User: Which surface does this 65-residue minibinder cover on its target, a TonB C-terminal domain-containing protein from unclassified Deltaproteobacteria?

Target: MNRKPMTAALFALLTVSLLGTAAQADDLAQAIRSSVRSHQPAIAACYKAALAEQPTLEGKLVVRFVLGAGGETTDVQLENSTLGSVALEACVANLVEDWTFEDAGAPNGTVVSYPFVFKVDMELAQE

Starting binder: MLTPEERFDKIDELIYDEDGATAKDPDGRLSVLYSISDDSSKSKTVETAEEFDEFVAYLEARAKQ

Structure prediction before any mutation:
């Protein structure tokens, strides 16, 4: 009767679910990060295309969006950018508009601000 | 005394330089990603004014390192 398991951390370590489903109710921001990272190849393609036009392009783009009841993205806005590349900004925004965060379990109306960081001297799309 | 919106804005400012992320639900709960590296991140969910103020103080102390 006195055994109240401190198992939330251990449960998160079991990894019995796909990454997209492991985020139920524990930490919304971590679930969102996991979902964004699953799109890394598409973000890398955006950066590669932009680098062809501006070989030294780097910087940070903060994207703000609202999650609907099914995890669909709405109201995608570029909140802050140091990139100086309209092409890269548009490419990333268009990707985010098509994403769903179904596995994050986010309440309808959740507002997300997420940074995309681009560095030339690193492997592309590490963020 | 800060308003709820001013508290959210404060945390956004404090995590910007470490590439942090936020998710704010309609009930006023804020989930924050911080201390981000290639394979790890830390997170904190804050809801009450006391929790916000304590987390702000923590982030300010980190920023002074």
């Amino acid at each position: 009767m006195n055994r109240k398991p401190m198992t939330a951390a251990l449960f998160a370590l079991l990894t019995v679910s796909l990454l997209g489903t492991a985020a139920q109710a524990d930490d919304l921001a971590q679930a969102i990060r996991s979902s964004v990272r699953s799109h890394q190849p598409a973000i890398a393609a955006c950066y590669k295309a932009a680098l062809a036009e501006q070989p030294t392009l780097e910087g940070k783009l903060v994207v703000r969006f609202v999650l609907g009841a099914g995890g669909e993205t709405t109201d995608v806005q570029l909140e802050n950018s140091t990139l100086g590349s309209v092409a890269l900004e548009a490419c990333v925004a268009n990707l985010v508009e098509d994403w769903t965060f179904e596995d994050a379990g986010a309440p309808n109306g959740t507002v997300v601000s997420y940074p995309f960081v681009f560095k030339v001297d690193m492997e592309l799309a590490q963020e | 005394m800060l308003t709820p919106e001013e508290r959210f804005d404060k945390i956004d400012e404090l995590i910007y330089d470490e590439d942090g992320a936020t998710a704010k639900d309609p009930d006023g709960r804020l989930s924050v990603l911080y201390s981000i590296s290639d394979d790890s991140s830390k997170s904190k969910t804050v809801e009450t004014a006391e929790e916000f103020d304590e987390f702000v103080a923590y982030l300010e102390a980190r920023a002074k390192q």

Reply: Its first strand pairs with the target strand around Val111 and Ser113, its first helix lies over target Lys60 and Val62, and its other strands meet the target helix carrying Leu28 and Arg33. All structures and binding effects here are a model's predictions, presumably reasonable but unmeasured.

User: How do you rate D12N+S43T?

Reply: Beneficial, by prediction, so it becomes the baseline. In the binder's first helix, Asn12 removes a negative charge near target Glu79. On its third strand, Thr43 keeps the contact with target Gln30 and adds a hydrogen bond to Asp27. Either substitution could account for the gain.

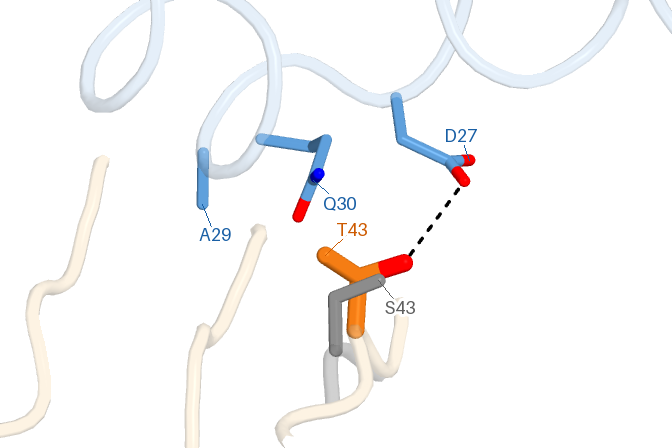
S43T, with the old side chain gray, the new one orange, and target Asp27, Ala29 and Gln30 blue. Each close-up shows one of several predicted models, with close polar atoms joined by dashes; a bond that most other predictions lack is treated as absent in the text.

User: What affinity change is expected for N12Y+A23F+P26M+S31Y?

Reply: A large predicted decrease, with no reliable placement of the binder. In the baseline, binder Ala23 and Ser31 sit against target Leu28, and binder Pro26 against Pro107 and Gly109. Aromatic rings may overcrowd the Leu28 patch, though no substitution is isolated.

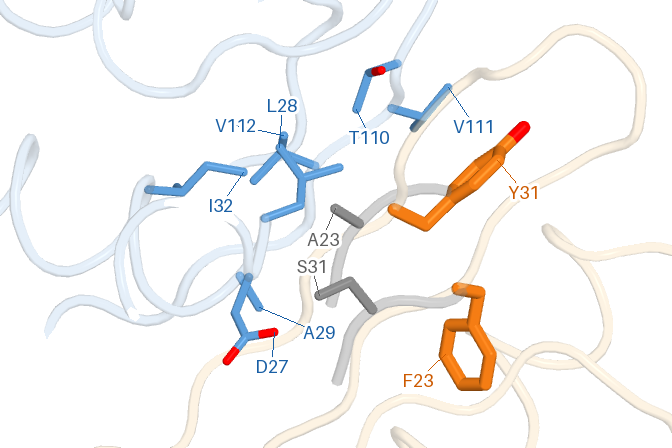
S31Y and A23F overlaid on the earlier pose, near target Leu28, Ala29 and Val112.

User: What's the likely effect of L33F?

Reply: A predicted loss in binding. On the binder's second strand, Leu33 rests on target Arg33, while phenylalanine also reaches Ala29 and Gln30. However, binder Ser41 loses its hydrogen bond to Arg33, and binder Asp19 leaves target Lys60 and Val117 for Arg37. The ring may shift how the binder sits.

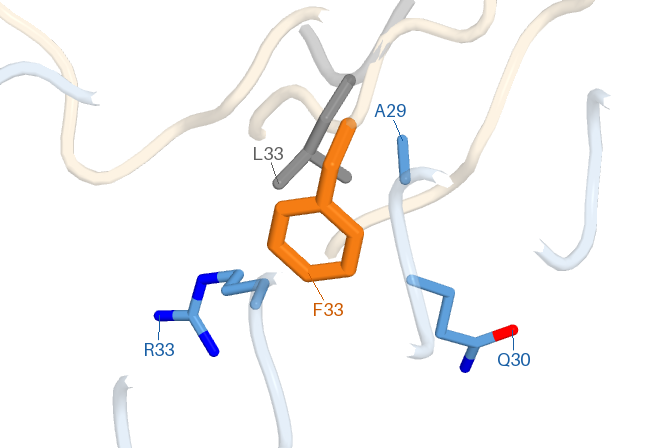
L33F beside target Ala29, Gln30 and Arg33.

User: Will D19E+K24L+D25S+L33V let the binder engage more strongly?

Reply: No, about as strongly, as modelled. Binder loop residue 19 trades its salt bridge with target Lys60 for one with Arg37, and binder Val33 touches Ala29, Gln30 and Arg33. Binder Leu24 keeps the hydrogen bond to target Val111, which needs only backbone atoms. The baseline stays.

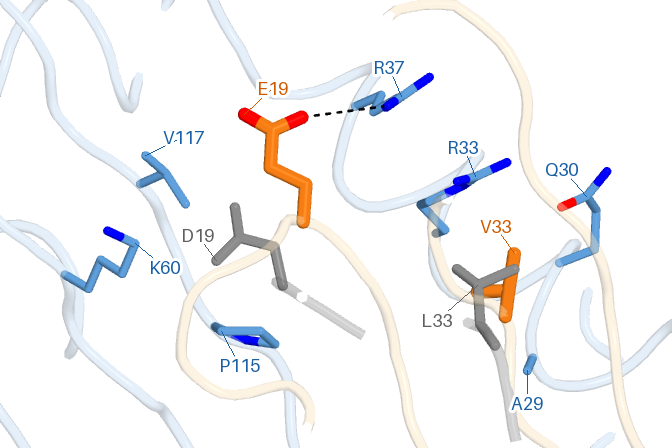
D19E and L33V with target Arg33, Arg37 and Lys60.

User: Is N12R+A21K+S31E enhancing, neutral or detrimental?

Reply: Strongly detrimental in the prediction, which finds no convincing bound arrangement. Binder Ala21 normally touches target Tyr114, and binder Ser31 touches Leu28 while hydrogen bonding to the Ala29 backbone. Long, charged side chains plausibly fit poorly against those largely nonpolar neighbours.

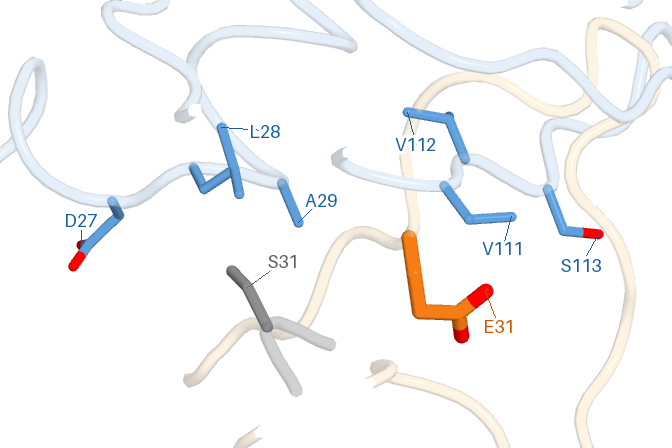
S31E overlaid on the earlier pose, near target Asp27, Leu28 and Ala29.

User: How do you rate D9A+N12L+Y16Q+D25A?

Reply: Very harmful to predicted binding. Binder Ala9 cannot keep aspartate's salt bridge to target Arg64. Binder Tyr16 lies against Lys60 and Val62 and makes a backbone hydrogen bond to Lys60, whereas glutamine only grazes that lysine. Binder Phe8 also leaves target Val111, so the first helix seems to lose much of its grip.

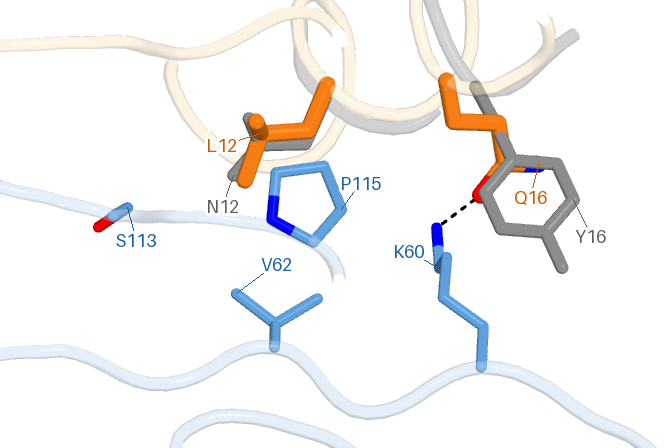
Y16Q and N12L near target Lys60, Val62 and Ser113, with the old binder overlaid on the new pose.

User: What is the expected affinity change for F8T+D19Y+A21R+A23T?

Reply: A steep computed decrease, with the binder's position left uncertain. The variant gives up the binder's Phe8 ring, which covers target Arg64, Val111 and Ser113, and the Asp19 charge that pairs with target Lys60. It also enlarges the alanines facing target Tyr114 and Leu28. Any of these could contribute.

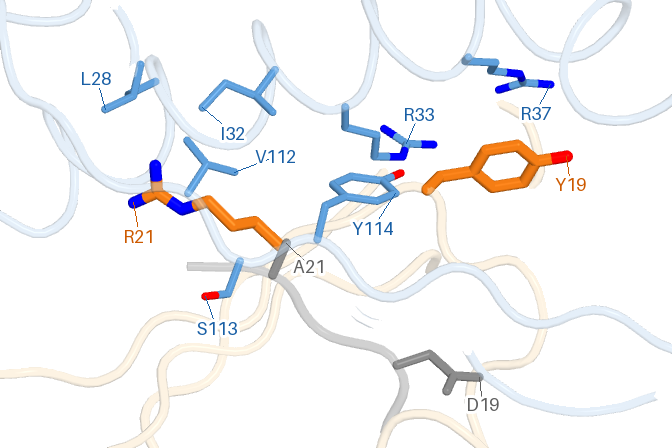
A21R and D19Y near target Arg33, Arg37 and Tyr114.

User: What's the likely effect of S41E?

Reply: A predicted gain in binding, and this variant becomes the baseline. On the binder's third strand, Ser41 offers target Arg33 a hydrogen bond, while glutamate both lies against it and forms a salt bridge. This substitution earns the credit alone, probably through its longer reach and complementary charge.

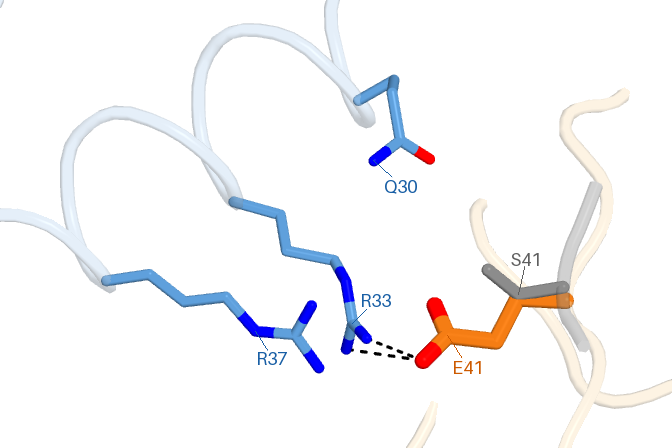
S41E with target Gln30, Arg33 and Arg37.

User: Will F8V+D9V+Y16S+D19E make the binder engage more strongly?

Reply: No, far less strongly by prediction, and no trustworthy complex emerges. The binder's first helix loses both the Phe8 and Tyr16 rings, along with the acid that pairs with target Arg64. Valine and serine are probably too small to cover the same stretch of the target's sheet.

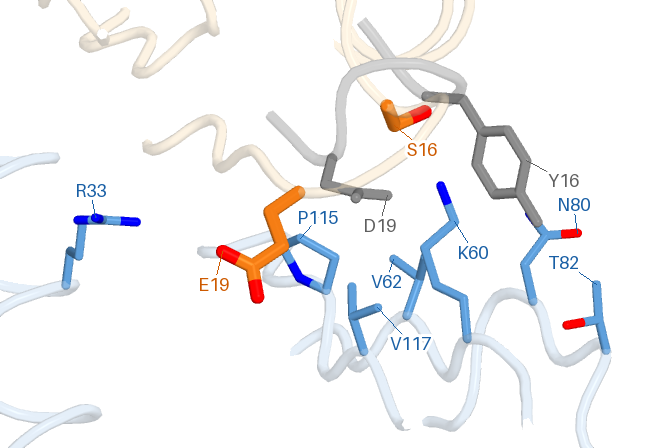
Y16S and D19E overlaid on the earlier pose, near target Lys60, Val62 and Val117.

User: How would you classify F8M+A23G+K24R?

Reply: Neutral for modelled affinity, so it is not kept. Binder Met8 still covers target Val111 and Ser113, suggesting that another sizeable nonpolar side chain can serve there. Binder Gly23 only skims target Leu28, and binder Arg24 keeps the backbone bond to Val111 while approaching the like-charged Arg64.

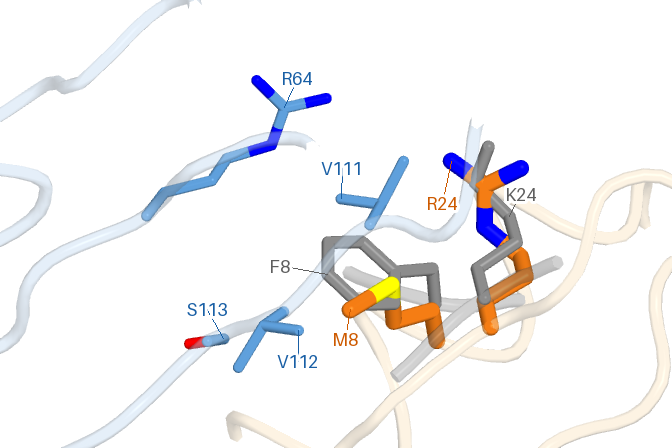
F8M and K24R with target Arg64, Val111 and Ser113.

User: How does E5S+Y16R+L33Y rate?

Reply: Harmful, according to the prediction. Binder Ser5 drops glutamate's salt bridge to target Arg64, and binder Arg16 retains the backbone bond to Lys60 without tyrosine's packing against Lys60 and Val62. Binder Tyr33 adds a hydrogen bond to target Arg33, but binder Asp19 leaves Lys60 and Val117, as it does with L33F.

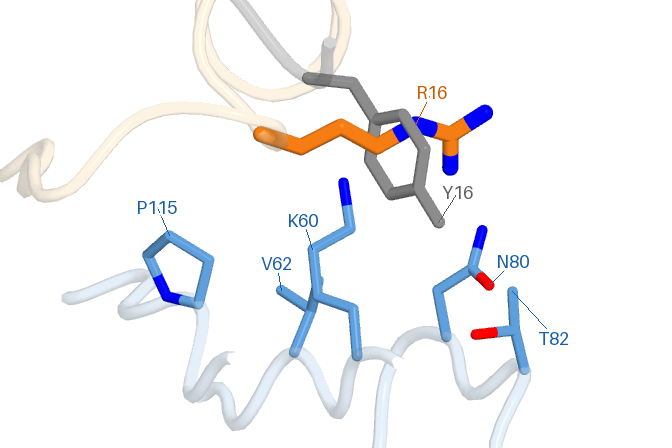
Y16R near target Lys60, Val62 and Asn80.

User: What affinity change should I expect from D9E+D19N+T22V?

Reply: A computed increase, making it the new baseline. Binder Glu9 keeps the salt bridge to target Arg64, and binder Asn19 holds Lys60 by a hydrogen bond instead of a salt bridge. Binder Val22 preserves backbone pairing with Ser113, and its branched side chain may favor the strand shape. Binder Asn12 also gains hydrogen bonds to target Glu79 and Ser113. The three contributions cannot be separated.

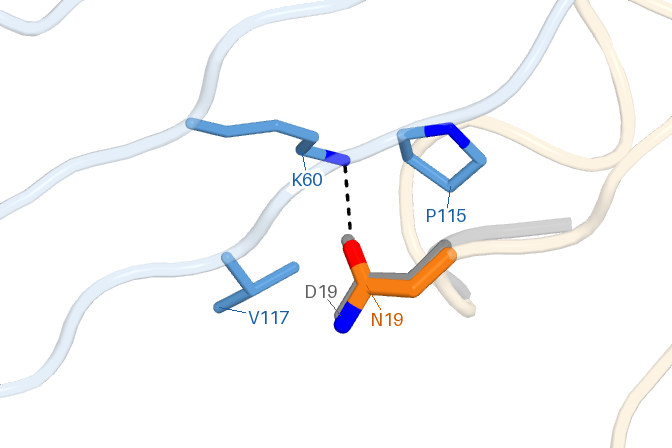
D19N with target Lys60, Pro115 and Val117.

User: What is G20D likely to do?

Reply: Weaken predicted binding. Either residue at this position in the binder's first strand only brushes target Pro115. Nearby, binder Asn19 loses its hydrogen bond to Lys60, although binder Glu18 gains one through the backbone and binder Tyr16 reaches Asn80. Glycine may permit a local backbone shape that aspartate disfavors.

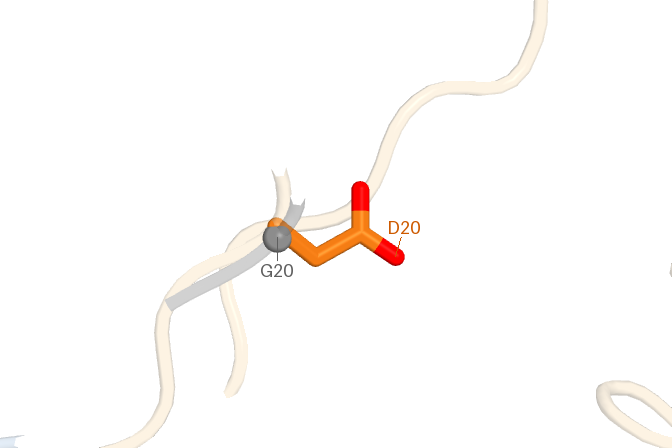
G20D, with no target residue close enough to be drawn.

User: Will N12D+K24M+K44S give stronger engagement?

Reply: No, about the same in the model, so the baseline stands. Binder Asp12 forms a salt bridge with target Arg64 but returns a negative charge beside Glu79, effects that may cancel. Binder Met24 retains backbone pairing with Val111, and binder Lys44 has only a faint contact with Asp27 to lose.

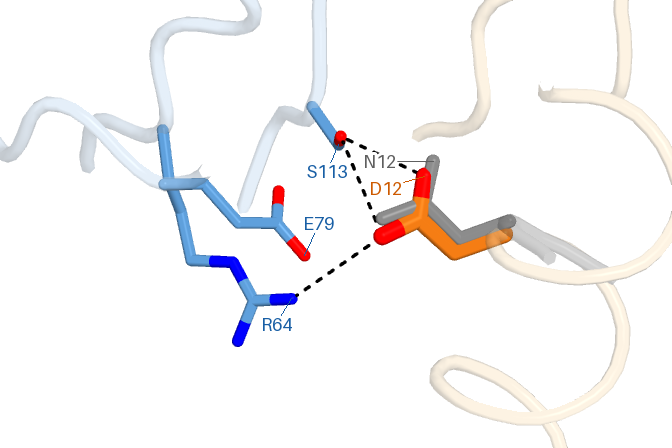
N12D with target Arg64, Glu79 and Ser113.

User: Is E18L+K24R+D25E+K44A enhancing, neutral or detrimental?

Reply: Enhancing, as predicted, and it is carried forward. Binder Glu25 reaches target Leu28 while keeping aspartate's contact with Pro107, and binder Arg24 maintains the backbone bond to Val111. Binder Leu18 and Ala44 make no lasting target contact. The extra reach at 25 may help, but it is not tested alone.

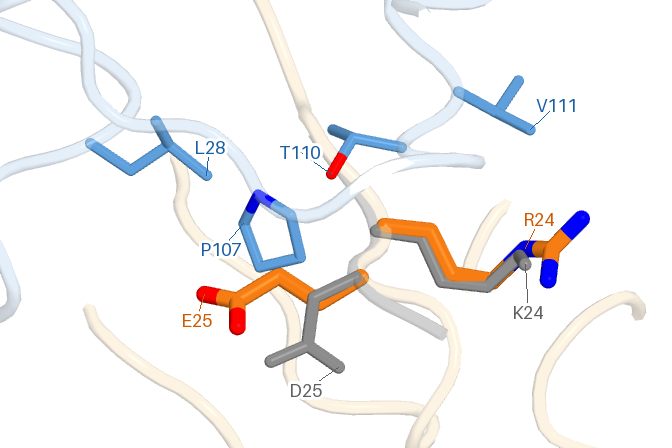
K24R and D25E near target Leu28, Pro107 and Val111, with the old binder overlaid on the new pose.

User: How do you rate A63L?

Reply: Neutral for computed binding, and it is not adopted. Position 63 lies in the binder's second helix, where neither alanine nor leucine consistently meets the target.

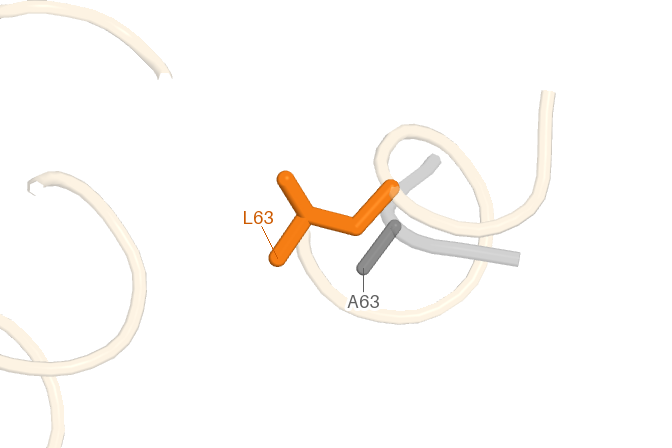
A63L, with the old binder overlaid on the new pose and no target residue near enough to draw.

User: What affinity change is expected for F8N+N19L+P26Y+T45I?

Reply: A large predicted drop, with no dependable binding mode. Binder position 8 turns small and polar, while a bulky ring replaces the proline against target Pro107 and Gly109. Leucine and isoleucine side chains also cannot replace the hydrogen bonds from binder Asn19 and Thr45 to target Lys60 and the Asp26 backbone. Which matters most is unresolved.

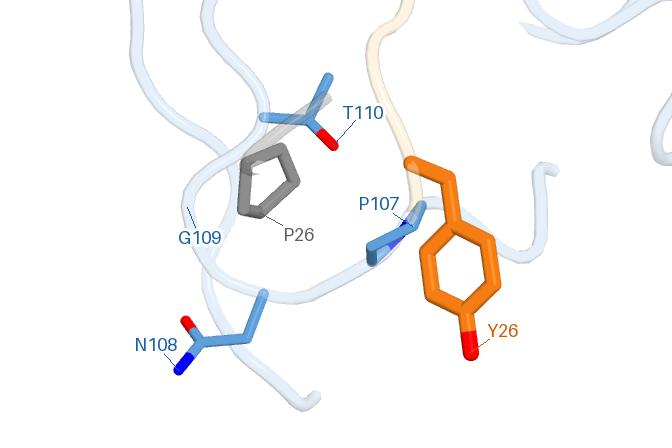
P26Y overlaid on the earlier pose, near target Pro107, Asn108 and Gly109.

User: Which design comes out best overall?

Reply: The one carrying D9E+D12N+E18L+D19N+T22V+K24R+D25E+S41E+S43T+K44A. Its predicted binding is far better than the starting binder's, and its interface is modelled with confidence.

Final binder: MLTPEERFEKINELIYDLNGAVAREPDGRLSVLYSISDDSEKTATVETAEEFDEFVAYLEARAKQ

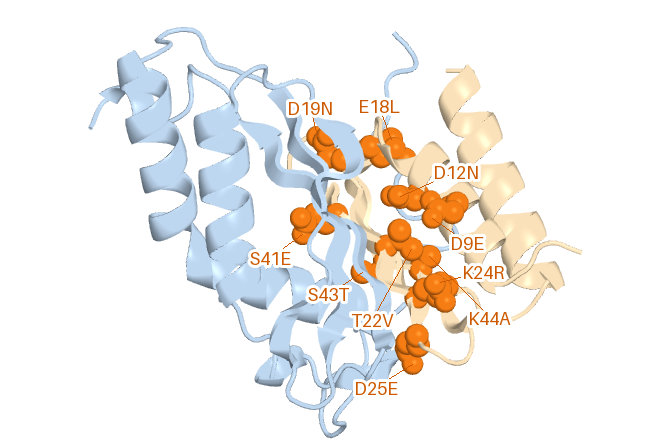
The whole final complex, with the target pale blue, the binder pale orange and side chains that differ from the start as orange spheres.

User: What does this target want from a binder?

Reply: The predictions favor a strand that pairs with target Ser113 and Val111 through the backbone of binder positions 22 and 24, with considerable side-chain freedom at 24. On the first helix, they favor a large nonpolar residue at 8, an acid at 9 for target Arg64, a hydrogen-bonding residue such as asparagine at 12, and tyrosine at 16 over target Lys60 and Val62. Binder Asn19 adds a polar partner for Lys60. The clearest single gain is glutamate at 41, facing target Arg33.

They disfavor aromatic rings at binder position 33 and aspartate in place of Gly20. Stripping the first helix of its large side chains, or putting bulky or charged ones at 21, 23, 26 and 31, also appears costly, though that evidence comes only from combined substitutions.